The target was a peroxynitrite isomerase from Actinomycetes. Its binding site combined a short, leucine-rich helical stretch with neighboring strands and loops that offered both charged side chains and exposed backbone.

Target sequence: MSTPGDDARDPDGLGTTIQGPANAAPDSPQRNRPRWEDLPVPDDTANLREGPDLNEACLGLLPLIGAWRGTGEVVYPTIEGPYRFGQQLVFSHDGRPFVGYEARAWLLDEDGKVIRPAARETGFWRPQPDGTLEVLIAHATGIIEIFYGKARTLTSWEIETDAVARTATAKEVTGSHRLYGLVEGGDLAYVDERAMMGQPLQPHLSARLHRIAG

The series began from a helical minibinder of 65 residues: MSREEAYRRALEKLRENYPELKRIFERNIRDLLRRILEIIEEEGLELTDNDLRRLMLEMLRRLKR

A model of the two together, with the target as the first chain:
Amino acid sequence: MSTPGDDARDPDGLGTTIQGPANAAPDSPQRNRPRWEDLPVPDDTANLREGPDLNEACLGLLPLIGAWRGTGEVVYPTIEGPYRFGQQLVFSHDGRPFVGYEARAWLLDEDGKVIRPAARETGFWRPQPDGTLEVLIAHATGIIEIFYGKARTLTSWEIETDAVARTATAKEVTGSHRLYGLVEGGDLAYVDERAMMGQPLQPHLSARLHRIAG
Amino acid sequence: MSREEAYRRALEKLRENYPELKRIFERNIRDLLRRILEIIEEEGLELTDNDLRRLMLEMLRRLKR
Repeated sequence: MSTPGDDARDPDGLGTTIQGPANAAPDSPQRNRPRWEDLPVPDDTANLREGPDLNEACLGLLPLIGAWRGTGEVVYPTIEGPYRFGQQLVFSHDGRPFVGYEARAWLLDEDGKVIRPAARETGFWRPQPDGTLEVLIAHATGIIEIFYGKARTLTSWEIETDAVARTATAKEVTGSHRLYGLVEGGDLAYVDERAMMGQPLQPHLSARLHRIAG
Repeated sequence: MSREEAYRRALEKLRENYPELKRIFERNIRDLLRRILEIIEEEGLELTDNDLRRLMLEMLRRLKR
């Protein structure tokens, strides 16, 4: 998982004011948005109560389906820190034999206030008939990862990179390992390990997230 | 008892508890897995992790109706 602060390579990416068109013409947003009900594809959902039934191939990922939000900490030898971040994970499906995955992060100050948007990643978890998990993740930080792994228990999952590709401007990332699990109270926790910037594979990020939907 | 028989008995027992499971499903999906596992444990049934996942999926399908 990318270091939350790594997206600072484009300072202009902080964006402008978020003041939406409070007094925009009433119909403008609707006219400019595609209507998803008209798409000839299944609805995507992060809520098991809605949309298509979860595919049988995704049984091992069932407890992950949902939206999760919380905080974590980054500690790593080559990173000035430690520092904290907020994060939202979304695991969604459209009834086909894969799960969509998205992570969004933001930096936190010592008081827990949001400083700025941070790293993003998106991908797919592709469970296989033999119980193997194939996970494909693309990072806004210029990194592409292919993971292999498995469900360790009904409520824990472990994945490790088979391949890492980087753009010329990305950090030197050579490997990652992630352990996800549901913990007391039904929260999702994870530990991300990374080999990067000349360092061996070792703890990089940890987080605890509560379910906000699903 | 065979795995297939344990699965069928587990499904039957969960069906007997549908009103409770339906309420949990509608209010707090995170507790549904826990409650299903409790019911199966109370019956003393031995199921593999894969069988438990299949039971959960089957229950989700039925509870959505």

All structures and binding effects described here were computed, and none was measured.

In the starting model, the binder's third helix lay across target Leu59, Gly60, Leu62 and Leu154, and its Lys64 formed a salt bridge with target Asp53. Binder Phe25 and Ile29, from the first and second helices, met target Arg49, while binder Leu33 rested on target Pro63. This design served as the current lead until a mutant outranked it.

The first mutant carried F25L, and its predicted binding outlook was likely neutral. Binder Phe25 had leaned against target Arg49 and hydrogen-bonded to it through its own backbone. The mutant could not be placed reliably on the target, so the leucine's contacts were unknown. Phenylalanine stayed.

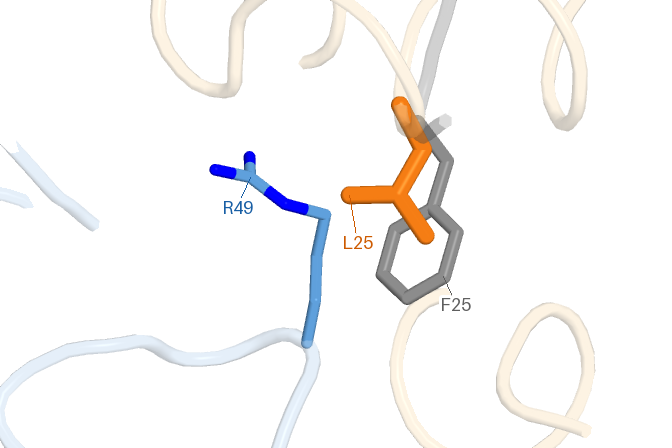
F25L beside target Arg49, with the old side chain in gray, the new one in orange and the target in blue. The close-ups each come from a single predicted structure, whose polar contacts are dashed; only those that persist from model to model count as bonds in the text.

With D49Y in place, the target was predicted to be engaged less well than by the current lead. Binder Asp49, in the third helix, had touched target Leu154. A bulky aromatic ring may have been hard to fit there, but the modelled complex was too uncertain to confirm this, and the swap was dropped.

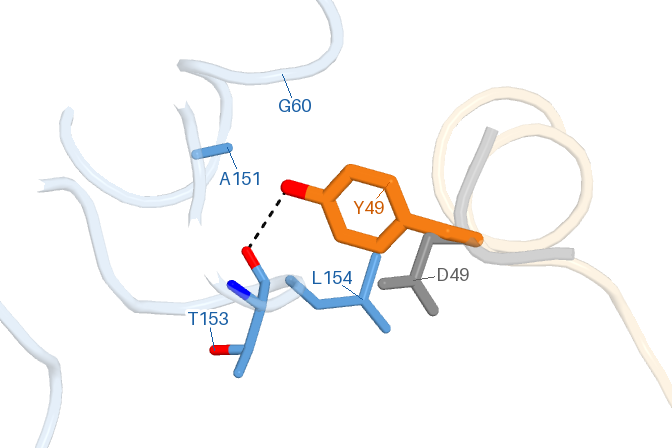
D49Y with target Gly60, Ala151, Thr153 and Leu154.

Incorporating R61H was not expected to alter affinity. Arginine and histidine at this third-helix position both lay against target Asp53, so a shorter, mostly uncharged side chain seemed an adequate substitute. The current lead kept Arg61.

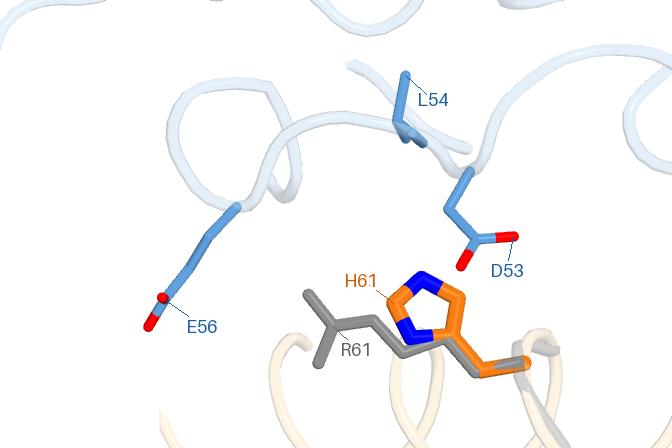
R61H near target Asp53, Leu54 and Glu56.

According to the structural model, R30S greatly increased binding to the target. Binder Arg30, in the second helix, had only grazed target Gly185 and Arg211. Serine settled against target Gly186 and hydrogen-bonded to both its backbone and target Arg211, while binder Ile29 gained a backbone-to-backbone hydrogen bond with target Gly214. The small side chain probably let the helix approach more closely, and it also removed a positive charge from beside a target arginine. This mutant became the current lead.

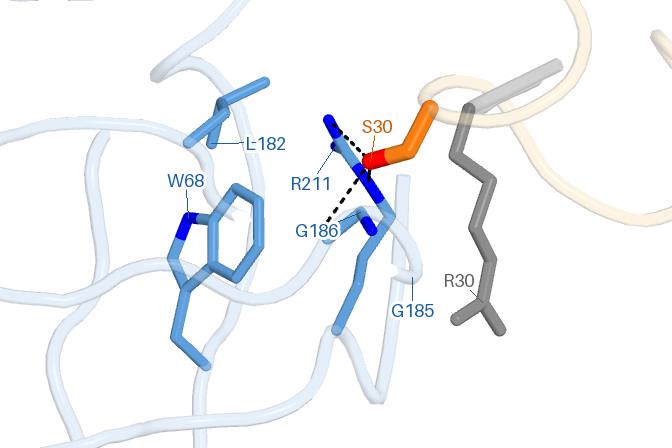
R30S among target Trp68, Leu182, Gly185, Gly186 and Arg211.

For S30N, the computed binding outlook was likely negative. Asparagine kept serine's hydrogen bonds to target Gly186 and Arg211 and also pressed against that arginine. However, binder Ile29 lost its backbone bond to target Gly214, and binder Arg61 lost a salt bridge with target Asp53. The extra bulk may have nudged the binder out of position, so Ser30 was retained.

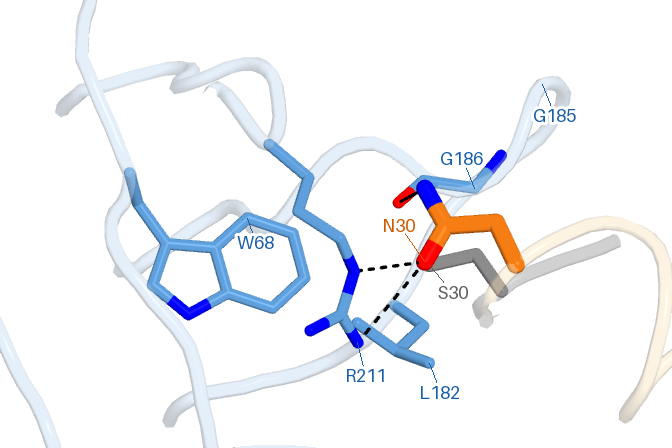
S30N with target Trp68, Leu182, Gly185, Gly186 and Arg211.

The N28S mutant was modelled as engaging the target about as well as the current lead. Binder Asn28, in the loop between the first two helices, had skimmed target Arg49 and Arg211, and serine made similarly faint contact with target Arg49 and Gly214. Binder Leu60 picked up a contact with target Leu48, to no evident benefit. The swap was not carried forward.

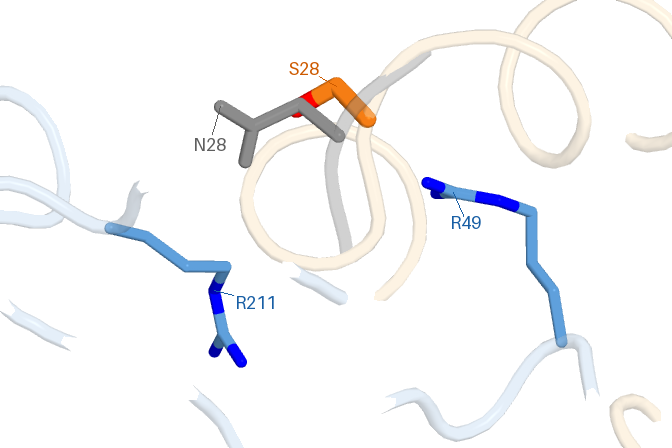
N28S near target Arg49 and Arg211.

Introducing L52M left predicted affinity about the same. Methionine, like the leucine it replaced in the third helix, rested on target Leu154, although binder Leu37 lost its contact with that residue. Either hydrophobic side chain apparently suited this greasy spot, and Leu52 remained.

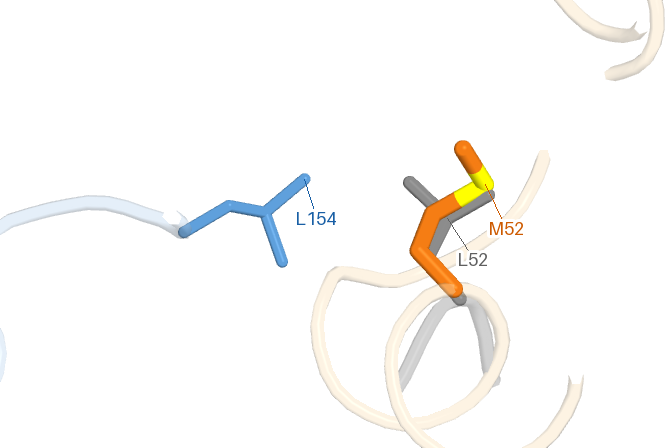
L52M beside target Leu154.

In the structural model, R53S left binding essentially unaffected. Binder Arg53 had stretched from the third helix across target Leu59, Gly60 and Leu154, whereas serine reached only Leu59. Meanwhile, binder Asp49 gained a hydrogen bond to the backbone of target Leu154, which may have offset the lost contact. The current lead kept its arginine.

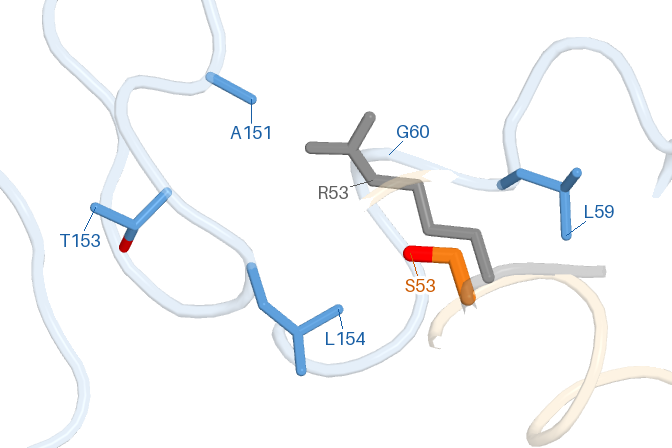
R53S with target Leu59, Gly60, Ala151, Thr153 and Leu154.

The predicted binding outlook for L60I was likely positive. Binder Leu60, in the third helix, had contacted target Leu62. Isoleucine reached both Leu62 and Leu48 of the target, and binder Leu57 also came to touch target Leu62. Leucine and isoleucine have the same size, but isoleucine branches nearer the backbone, so the gain plausibly came from a better match of shape to this hydrophobic patch. L60I joined R30S in the current lead.

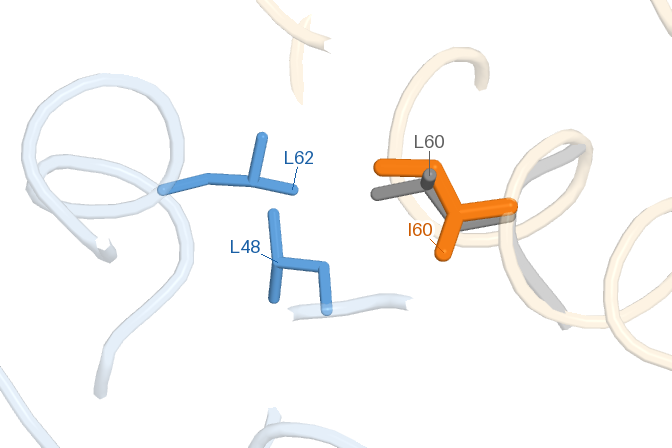
L60I with target Leu48 and Leu62.

With R54M in place, computed engagement of the target roughly matched that of the current lead. Binder Arg54, also in the third helix, had scarcely reached target Leu59, while methionine lay against both Leu59 and Glu56 of the target. The added contact brought no clear advantage, and the swap was set aside.

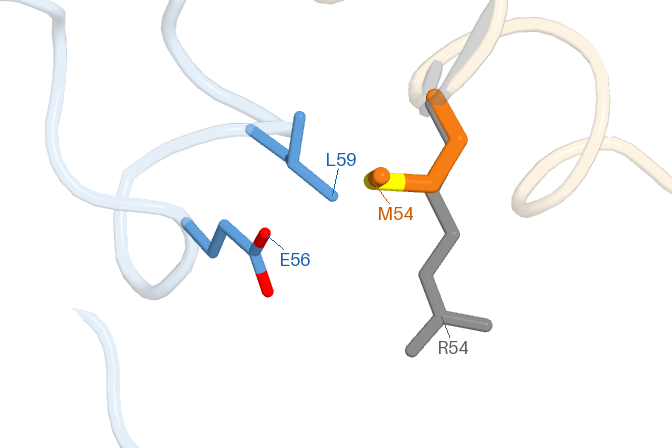
R54M near target Glu56 and Leu59.

Incorporating R53K was predicted to reduce affinity sharply. Lysine kept the positive charge and met the same target residues as arginine, namely Leu59, Gly60 and Leu154. The contacts did not explain the loss, particularly as serine had been tolerated here in an earlier lead. A chemically conservative swap was thus no guarantee of a similar result, and binder Arg53 stayed.

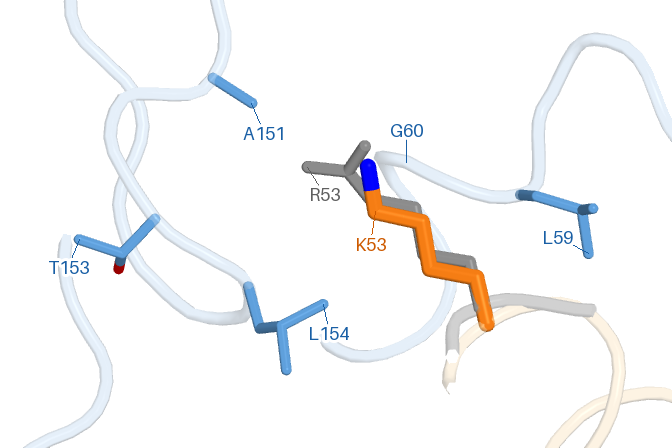
R53K with target Leu59, Gly60, Ala151, Thr153 and Leu154.

According to the model, L57A increased binding to the target. Binder Leu57, in the third helix, had touched target Leu59 and Leu62, and alanine kept only the Leu59 contact. Binder Arg53 also lost touch with target Leu154, and the salt bridge from binder Arg61 to target Asp53 disappeared. These losses could not account for a gain, though a small side chain may have eased crowding against the target's helix. The current lead now carried R30S, L60I and L57A.

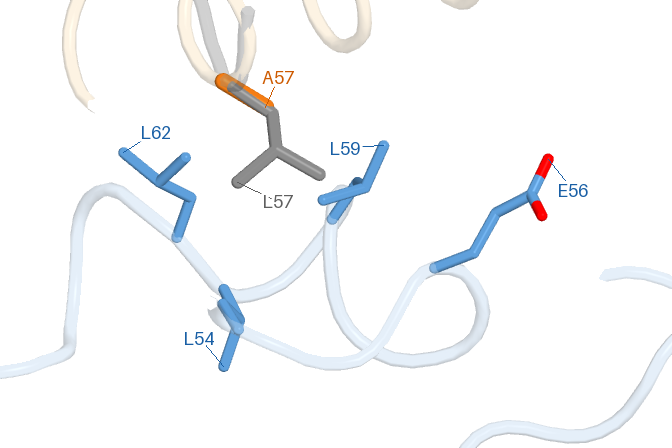
L57A among target Leu54, Glu56, Leu59 and Leu62.

For I29Q, the modelled binding outlook was likely negative. Binder Ile29, in the second helix, had nestled among target Leu48, Arg49, Arg211 and Gly214. Glutamine hydrogen-bonded to the backbone of target Leu48 and Ile65 but lost contact with both arginines. Burying an amide means stripping away its water, and the new bonds probably did not repay that cost and the poorer packing. Isoleucine was kept.

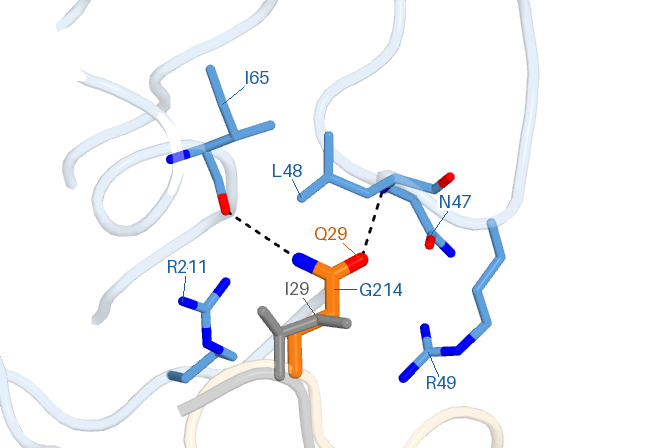
I29Q with target Asn47, Leu48, Arg49, Ile65, Arg211 and Gly214.

With E26R, the target was expected to be engaged about as well as by the current lead. Both glutamate and arginine at this first-helix position merely brushed target Arg49. Tolerance of a full charge reversal suggested that the side chain mattered little to the interface, and Glu26 was left in place.

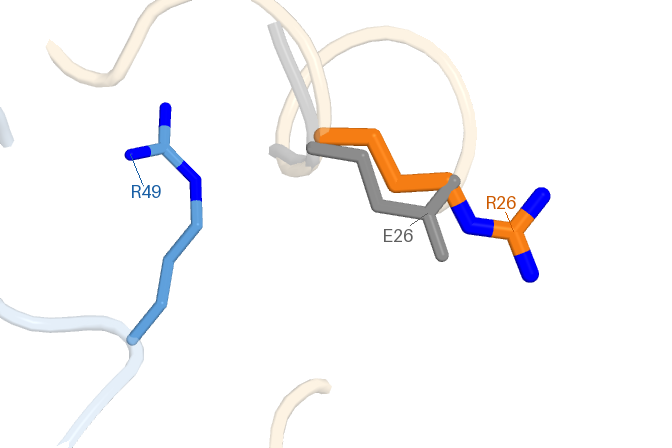
E26R beside target Arg49.

Introducing S30Q lowered predicted affinity. Like asparagine before it, glutamine preserved the hydrogen bonds to target Arg211 and the backbone of target Gly186 while adding contact with Arg211. Serine had now outranked arginine, asparagine and glutamine, which suggested that this position needed small size as well as hydrogen bonding. The current lead kept Ser30.

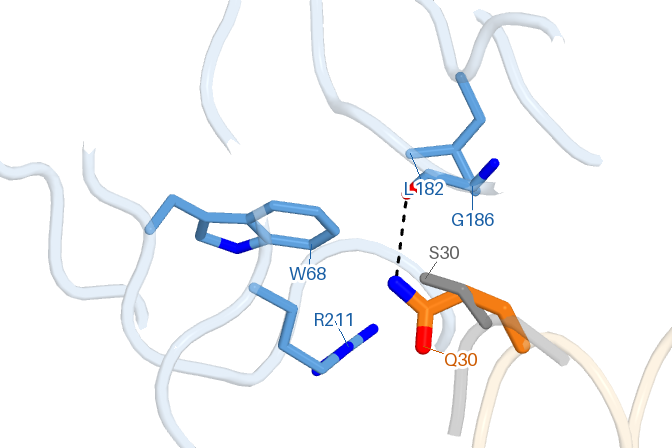
S30Q with target Trp68, Leu182, Gly186 and Arg211.

The structural model indicated that F25Q decreased binding. Glutamine retained both the backbone hydrogen bond and the packing that binder Phe25 had made with target Arg49, so the contacts alone gave no explanation. Since leucine had been tolerated earlier, a hydrophobic side chain may have suited the long aliphatic stem of that arginine better. The swap was dropped.

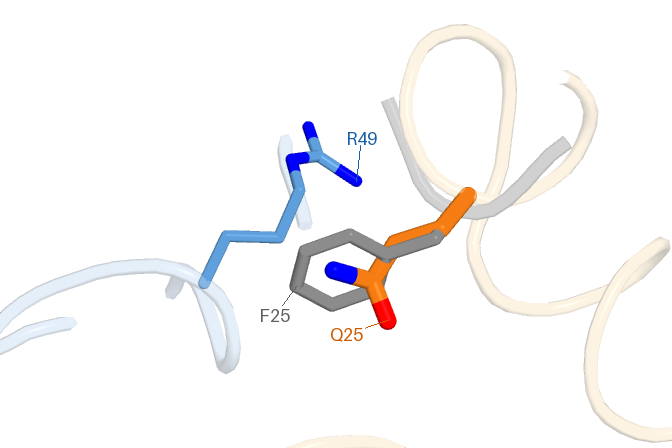
F25Q beside target Arg49.

The predicted binding outlook for F25D was likely negative. Aspartate hardly reached target Arg49, and the backbone hydrogen bond passed to binder Ile24. Binder Glu26 gained contact with target Arg49, and binder Arg54 formed a salt bridge with target Glu56, but these apparently did not compensate. Despite the opposite charges of aspartate and arginine, the result again pointed to a hydrophobic preference, and Phe25 stayed.

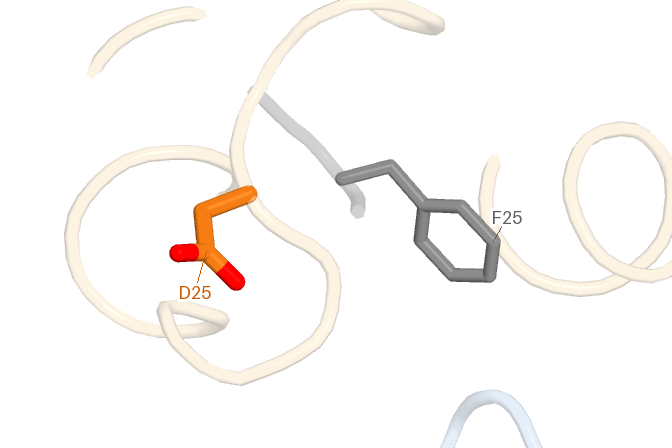
F25D, with the old binder overlaid on the new pose and no target residue near enough to be drawn.

The best design of the series carried R30S, L57A and L60I. It ranked far above the start in predicted binding, and its interface was modelled with confidence.

Final sequence: MSREEAYRRALEKLRENYPELKRIFERNISDLLRRILEIIEEEGLELTDNDLRRLMAEMIRRLKR

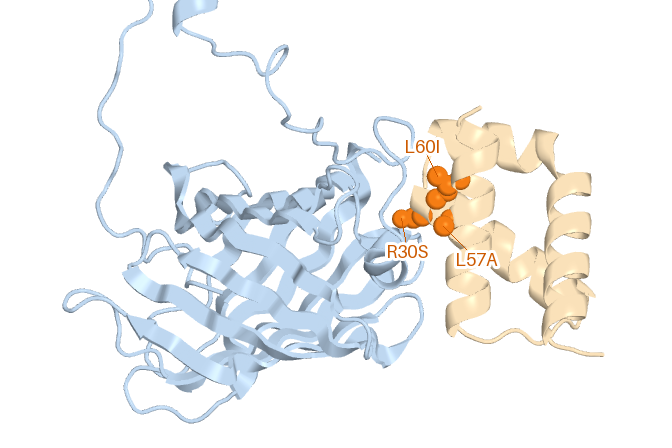
The whole final complex, with the target in pale blue, the binder in pale orange and the side chains that differ from the start as orange spheres.

Taken together, the predictions favored a small hydrogen-bonding serine at binder position 30, facing target Gly186 and Arg211, with hydrophobic side chains at binder positions 25 and 29 against the loop bearing target Arg49. Along the third helix, they favored isoleucine at position 60 against target Leu48 and Leu62, and a compact alanine at position 57 against target Leu59.

The rest of the modelled interface came from binder Leu33 on target Leu62 and Pro63, binder Leu37, Asp49 and Leu52 around target Leu154, binder Arg53 over target Leu59 and Gly60, and binder Arg61 and Lys64 at target Asp53. Of these, Leu33, Leu37 and Lys64 were never varied. Binder positions 26, 28, 52, 54 and 61 each tolerated the swap tried there. The predictions argued against larger side chains at binder position 30, polar replacements at 25 and 29, tyrosine at 49 and lysine at 53.